The starting design was an 89-residue minibinder against a short-chain dehydrogenase from Gammaproteobacteria.

Target sequence: MTQPSHTAFITGASSGIGAIYAERLAARGYNLILAARREDRLQALADQLQARYAIQASILKADLSEEHGIAAVEQRLQQDPAIDLFINNAGTAKLAGFLASTPREHQAIHTLNTTALLRLSYAALAAFTPRRRGR

Starting binder sequence: EEEEEYSSDDLFVSLSYFVVGDDDGDIVIYFSITILEDNDNDDGDGFSYYEYNWAVVIDPSNDNEEIIELALEVAEEFVREFAEEARKQ

Predicted structure:
């Protein structure tokens, strides 16, 4: 009668919105995979959540501004069938001095950030969909 | 599709989200928080613009209503923390 545990994969997990998700999901009993650029901050967060809650947390160093960082997250989504929730917290755009940047600069930053959002959400749906259809 | 706005003397905050589902029960929720911070820094712009976008992708093994409620709580907490940090500056 053991129920399957849930596993959430969270990008941008070391601060801000991602860190809030990490704590709230850990409190709800989710095991975690935490991805961000700063491996040391990820490990500290993972250790903290495991010490505080009865869950397991692992880390993945990934820089989502880089192709190989996006690919690493895509690969983990494809390879780990335990993942059943994905928090795709791709890139934050801070455009200080809105008129100090050109429209093309704004467009370029926006395109870069939304590309990671689109690709990784697609990869998660693709990974989840075959498992559901096989049930 | 839903939208909330928050404003104060120096901040305007917009939170929007929309849910996309399919016949198989897949759910993707797209969130956007836009913050305009009005400041008297006169380097010629007068505003700081922040945009936070994320998605939550939910396998049907989860309780969708519970995850949606959690996502809204996270967004609210983030906006509250942002507003508190802005007041300290």
């Amino acid at each position: 009668m053991t129920q399957p545990s849930h596993t959430a994969f969270i990008t941008g997990a070391s601060s801000g919105i991602g860190a809030i998700y990490a704590e709230r999901l850990a409190a709800r009993g989710y095991n975690l995979i935490l991805a961000a650029r700063r491996e040391d901050r990820l490990q500290a967060l993972a250790d903290q959540l495991q010490a505080r809650y009865a869950i397991q947390a692992s880390i993945l160093k990934a820089d989502l501004s880089e192709e190989h960082g996006i690919a690493a997250v895509e690969q983990r989504l494809q390879q780990d069938p335990a993942i059943d929730l994905f928090i795709n917290n791709a890139g934050t755009a801070k455009l200080a001095g809105f008129l100090a940047s050109t429209p093309r600069e704004h467009q370029a930053i926006h395109t870069l950030n939304t590309t990671a959002l689109l690709r990784l959400s697609y990869a998660a749906l693709a990974a989840f969909t075959p498992r559901r259809r096989g049930r | 599709e839903e939208e909330e706005e928050y404003s104060s003397d120096d901040l305007f905050v917009s939170l929007s989200y929309f849910v996309v589902g399919d016949d198989d029960g897949d759910i993707v929720i797209y969130f956007s928080i836009t913050i305009l911070e009005d400041n008297d820094n006169d380097d010629g712009d007068g505003f700081s613009y922040y945009e936070y976008n994320w998605a939550v992708v939910i396998d049907p093994s989860n309780d969708n209503e519970e995850i949606i409620e959690l996502a809204l709580e996270v967004a609210e907490e983030f906006v509250r923390e942002f507003a508190e940090e802005a007041r300290k500056q």

The binder's third strand paired through backbone hydrogen bonds with the target's stretch from Asp84 to Leu95. From that strand, Trp54 reached target Ile17, Tyr21 and Asn89, while Val57 met Phe86, Ser121, Ala124 and Phe128. The binder's helix lay along the target's Gly16 to Arg28, offering nonpolar side chains and glutamates that paired with Arg24 and Arg28. Its second strand touched target Leu125 and Thr129.

All structures and binding outcomes here were computed, not measured. Each candidate was compared with its parent, the best design up to that point. Edits refer to binder residues.

## Candidate 1

Asn53Trp/Leu70Val left predicted binding about the same. On the third strand, Trp53 gained a backbone hydrogen bond to target Gly91 and reached His110, Asn113 and Leu117. In the helix, Val70 exchanged target Arg24 for Tyr21. The added contacts brought no net benefit, and the parent stayed.

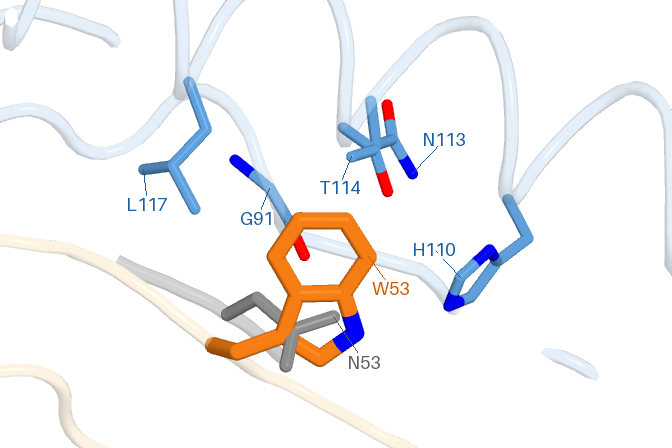
Asn53Trp near target Gly91, His110, Asn113 and Leu117, with the old side chain gray, the new one orange and target residues blue. These views use one predicted model apiece and draw its polar contacts as dashes; only those that persist from model to model count as bonds in the text.

## Candidate 2

Asp26Glu/Trp54Phe was a poorer predicted binder and was dropped. Glu26 kept the contacts with target Leu125 and Thr129. Phe54, lacking the indole NH, lost the hydrogen bond to target Tyr21, which made it the likelier cause.

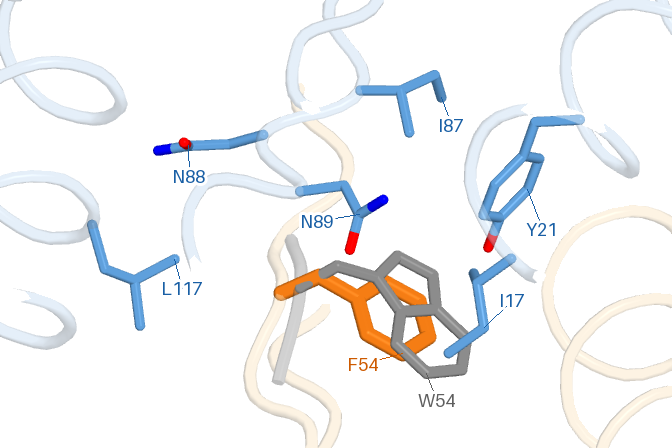
Trp54Phe beside target Ile17, Tyr21 and Asn89.

## Candidate 3

Asp59Ser/Glu81Arg gave a predicted gain and became the parent. In the loop after the third strand, Ser59 added a hydrogen bond to the backbone of target Asp84 and removed a negative charge beside that acid. Arg81 in the helix lay against target Ile20, which glutamate had only grazed. Either edit could have helped.

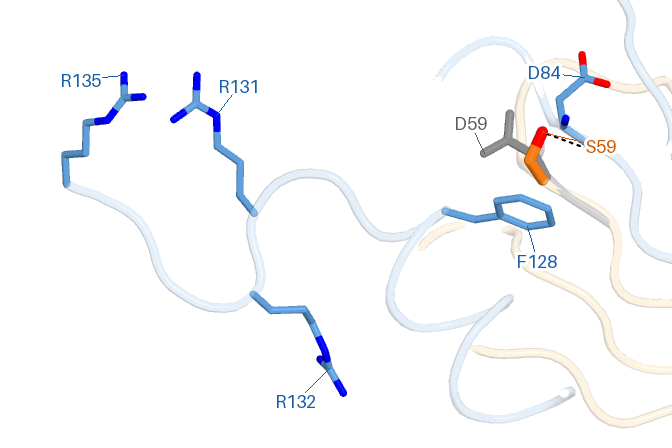
Asp59Ser beside target Asp84 and Phe128.

## Candidate 4

With Trp54Phe/Phe78Leu, the modelled interface deteriorated sharply. Phe54 lost the Tyr21 hydrogen bond and the Asn89 contact, while Leu78 in the helix kept target Ile17 but gave up Gly16 and Ile20. Shrinking both aromatics probably left this patch poorly covered.

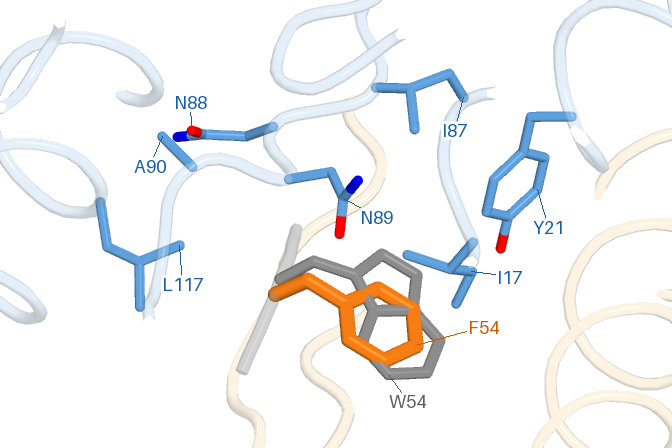
Trp54Phe with target Ile17, Tyr21 and Asn89.

## Candidate 5

Ala71Phe/Glu77Arg, both in the helix, brought a large predicted loss. Arg77 replaced a salt bridge to target Arg24 with a like-charge encounter. Phe71 reached target Leu85 and Ile87 as well as Tyr21, but binder Ile67 lost Leu85. Repulsion, crowding or both may have been responsible.

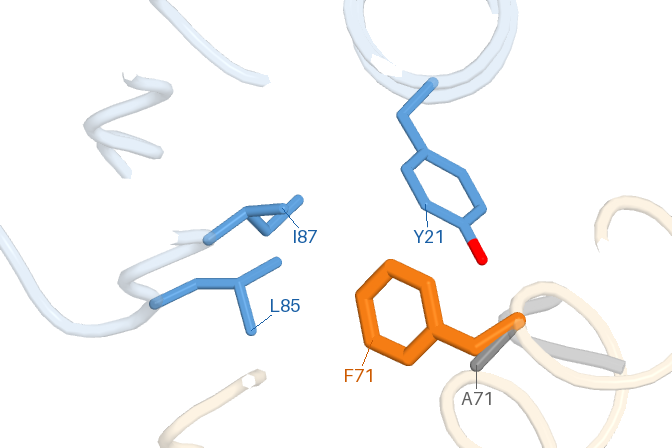
Ala71Phe among target Tyr21, Leu85 and Ile87.

## Candidate 6

Phe31Met/Asn62Ile was more likely to bind, by the model, and was carried forward. Loop residue Ile62 traded hydrogen bonds for nonpolar contact with target His6, Tyr30, Asp84 and Leu85. Met31, on the second strand, had no consistent target contact. The closer packing was a plausible explanation, though neither edit was tested alone.

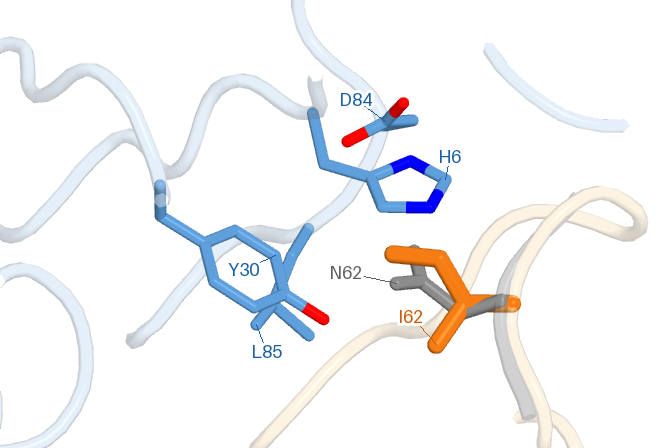
Asn62Ile among target His6, Tyr30, Asp84 and Leu85.

## Candidate 7

Ser48Arg/Tyr52Phe, both on the third strand, made no real difference to predicted binding. Arg48 found no stable partner. Phe52 kept the contacts with target Ile17 and Thr92, suggesting that the hydroxyl was dispensable.

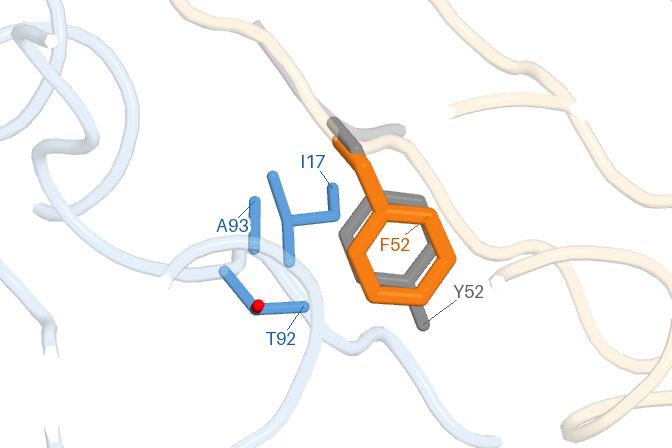
Tyr52Phe beside target Ile17 and Thr92.

## Candidate 8

The modelled interface held level with Ile27Val/Ser61Asn. On the second strand, Val27 lost touch with target Leu125 and Arg132, while binder Asp26 regained Leu125. Asn61, like the serine, only brushed target His6 and Asp84.

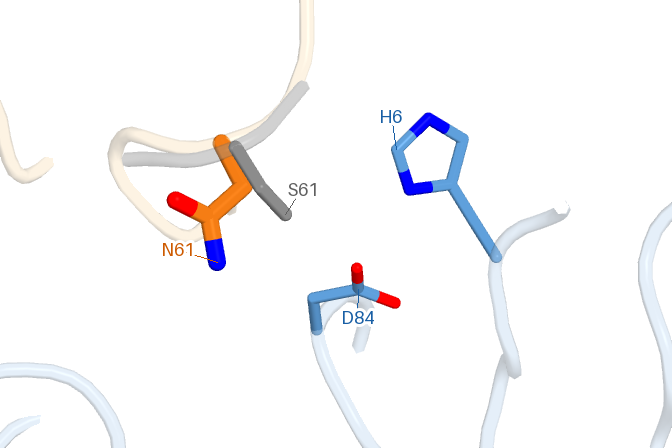
Ser61Asn near target His6 and Asp84.

## Candidate 9

Val28Ile/Ile62Asn produced neither a predicted gain nor a loss. Ile28 still met target Leu125, and Asn62 restored hydrogen bonds to Tyr30 and the Asp84 backbone. This cautioned against crediting Ile62 alone for the earlier gain. The parent kept its isoleucine.

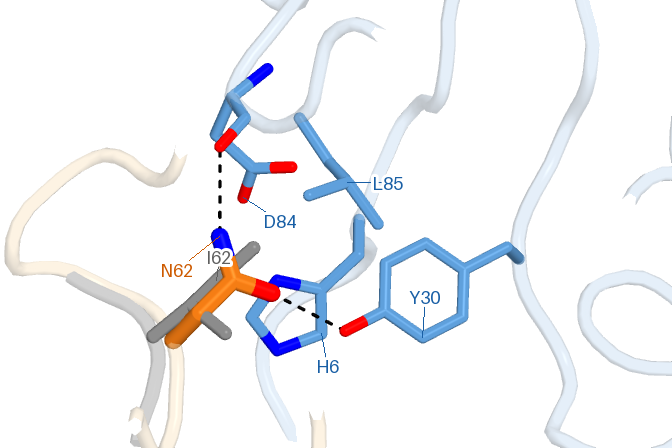
Ile62Asn among target His6, Tyr30, Asp84 and Leu85.

## Candidate 10

The modelled interface improved with Asp26Asn/Ala71Ser, which became the parent. Asn26 touched target Leu125 and hydrogen-bonded to Thr129, contacts that the aspartate had lost since the start. Ser71 added a hydrogen bond to target Tyr21 with little extra bulk. Both changes could have contributed.

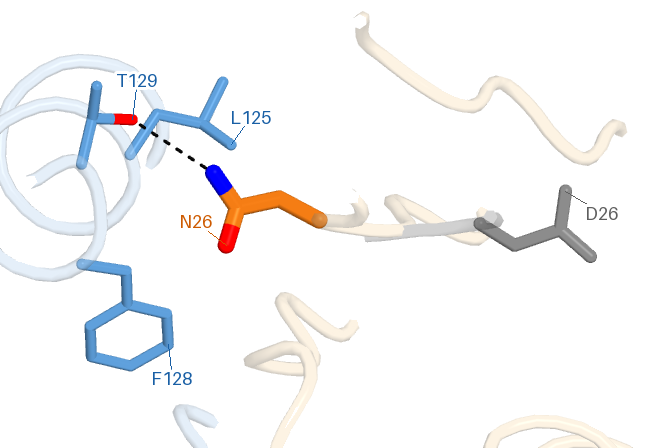
Asp26Asn near target Leu125, Phe128 and Thr129, with the old binder laid onto the new pose.

## Candidate 11

Val56Thr/Glu73Asn was less likely to bind, by the model. Asn73 in the helix gave up the salt bridges to target Arg24 and Arg28. Thr56 on the third strand still met target Ile87, but brought a hydroxyl to a nonpolar contact. Either could explain the decline.

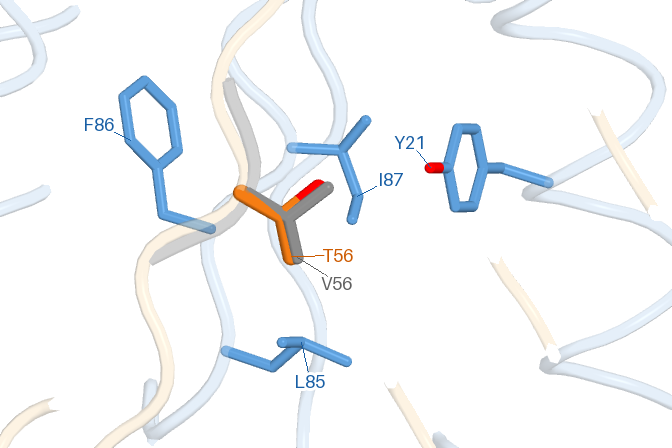
Val56Thr near target Tyr21, Leu85 and Ile87.

## Candidate 12

A predicted loss followed Tyr50Thr/Leu70Phe. Thr50 kept its contact with target Lys94, and Phe70 added Tyr21. However, binder Glu73 lost its salt bridge to Arg24, and Tyr49 its backbone bond to Leu95, although Phe47 formed one with Phe98. The edits may have unsettled the fit of both helix and strand.

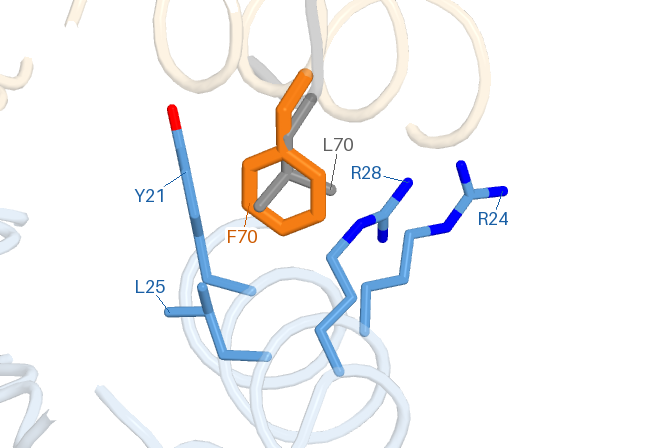
Leu70Phe against target Tyr21, Arg24, Leu25 and Arg28.

## Candidate 13

Glu66Asn/Arg81Asn was about as likely to bind as the parent, by the model. Asn66 lost the salt bridge to target Arg28, and Asn81 scarcely reached Ile20. These outer contacts of the helix appeared expendable.

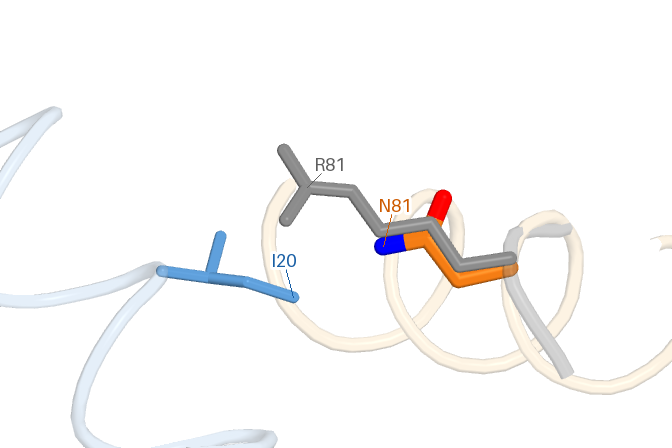
Arg81Asn near target Ile20.

## Candidate 14

Trp54Gly/Val74Tyr was a far poorer predicted binder. The model could not place it reliably, so its contacts could not be read. Glycine removed the ring that had met target Ile17, Tyr21 and Asn89, and tyrosine may have been too large for valine's place against Ile20 and Tyr21.

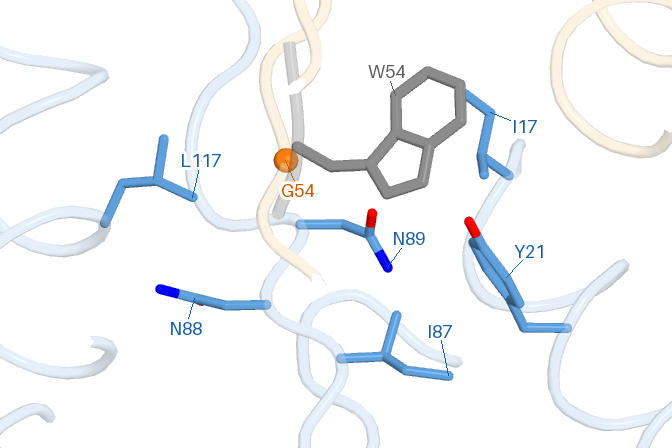
Trp54Gly with target Ile17, Tyr21 and Asn89.

## Candidate 15

Predicted binding was essentially unchanged by Ser48Arg/Ser59Asn. Arg48 gave up target Ala96. Asn59 kept the backbone pairing with Asp84 and the Phe128 contact but lost serine's extra hydrogen bond, which therefore seemed unnecessary.

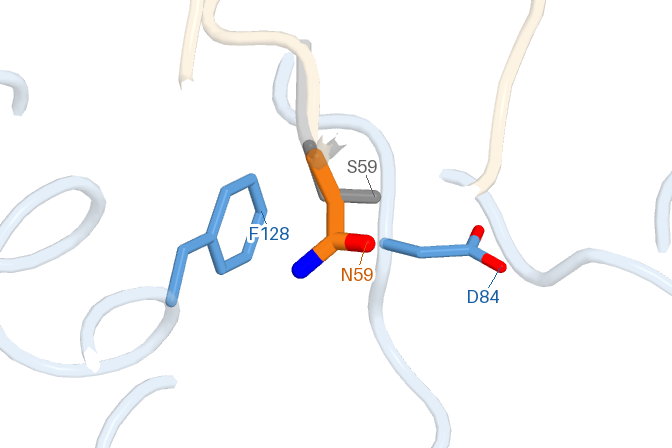
Ser59Asn beside target Asp84 and Phe128.

## Candidate 16

Asn26Met/Ile58Val left the modelled interface on a par with the parent's. Met26 lost the hydrogen bond to target Thr129 but lay against Leu125, Phe128 and Thr129, perhaps an even trade. Val58 still reached Leu85.

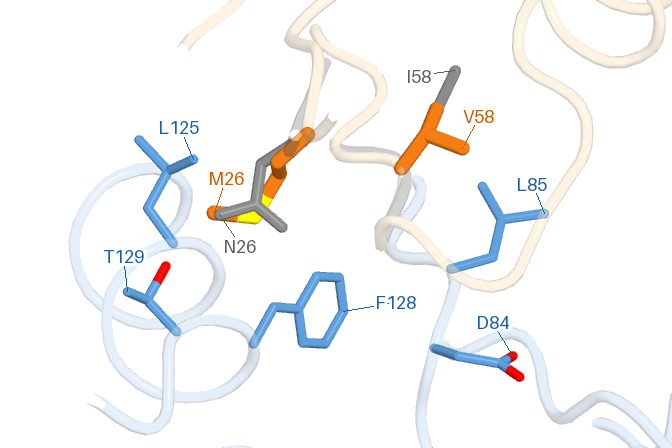
Asn26Met and Ile58Val near target Leu85, Leu125, Phe128 and Thr129.

## Candidate 17

Glu51Gln/Leu70Glu was an equally good predicted binder. Gln51 preserved the backbone bond to target Ala93. Glu70 formed salt bridges with Arg24 and Arg28, but binder Glu73 and Glu77 lost theirs. The new acid apparently just took over their partners.

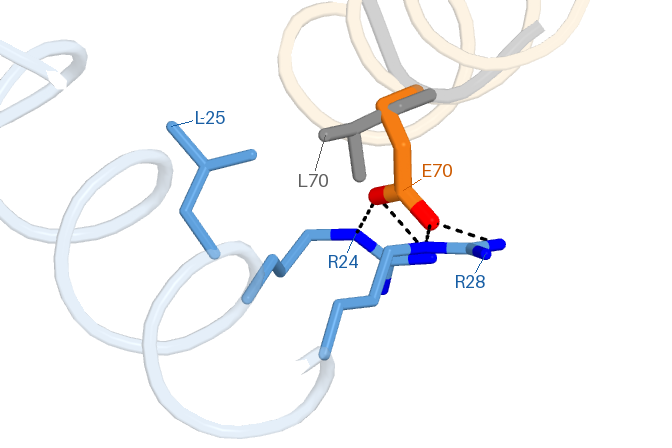
Leu70Glu beside target Arg24, Leu25 and Arg28.

## Candidate 18

With Glu51Ile/Ser71Thr, predicted binding stayed level. Ile51 also kept the bond to target Ala93, as expected of a contact made by the backbone. Thr71 preserved the hydrogen bond to Tyr21.

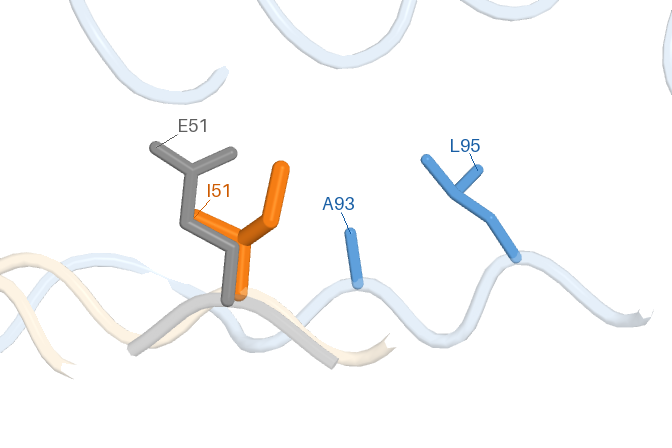
Glu51Ile near target Ala93 and Leu95.

## Candidate 19

Ser61Phe/Phe78Tyr caused no clear shift in the modelled interface. Phe61 rested against target Asp84 instead of hydrogen-bonding to it. Tyr78 retained Gly16, Ile17 and Ile20, suggesting that either ring suited this surface.

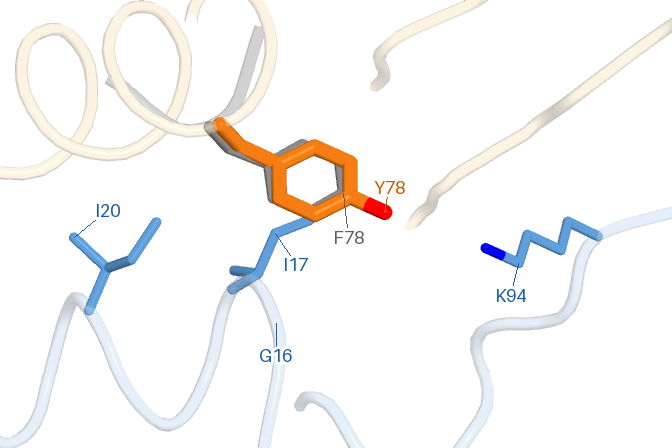
Phe78Tyr against target Gly16, Ile17 and Ile20.

## The final design

Candidate 10 was the best overall, a far better predicted binder than the start, with a confidently modelled interface. It carried Asp26Asn/Phe31Met/Asp59Ser/Asn62Ile/Ala71Ser/Glu81Arg.

Final binder sequence: EEEEEYSSDDLFVSLSYFVVGDDDGNIVIYMSITILEDNDNDDGDGFSYYEYNWAVVISPSIDNEEIIELSLEVAEEFVRRFAEEARKQ

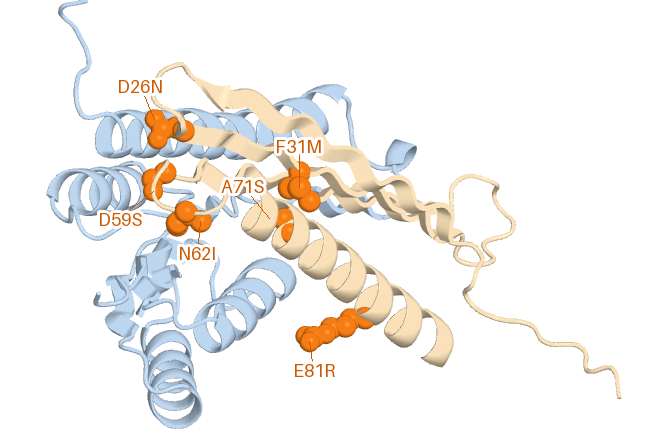
The final complex, with the target pale blue, the binder pale orange and side chains that differ from the start as orange spheres.

## What the target wants

The predictions favored a binder strand paired with the target's Asp84 to Leu95 stretch, with a helix covering Gly16 to Arg28. Edits came in pairs, so single-position preferences remained inferences.

On the strand, they favored Trp54 against target Ile17 and Tyr21, since every candidate that replaced it fared worse. Nonpolar residues at 56 to 58 accompanied every improvement, while position 51 accepted varied side chains. In the helix, they favored a small hydroxyl-bearing residue at 71 for target Tyr21, compact Val74, an aromatic ring at 78, and glutamates at 73 and 77 facing Arg24 and Arg28, although an acid at 70 could take over the salt bridges. At the edges, uncharged residues did well at binder 59, beside target Asp84, and at 26, beside Leu125 and Thr129.

The predictions argued against shrinking the aromatics at 54 and 78, putting large rings at 70, 71 or 74, removing the acid at 73, or placing a positive charge at 77 opposite target Arg24.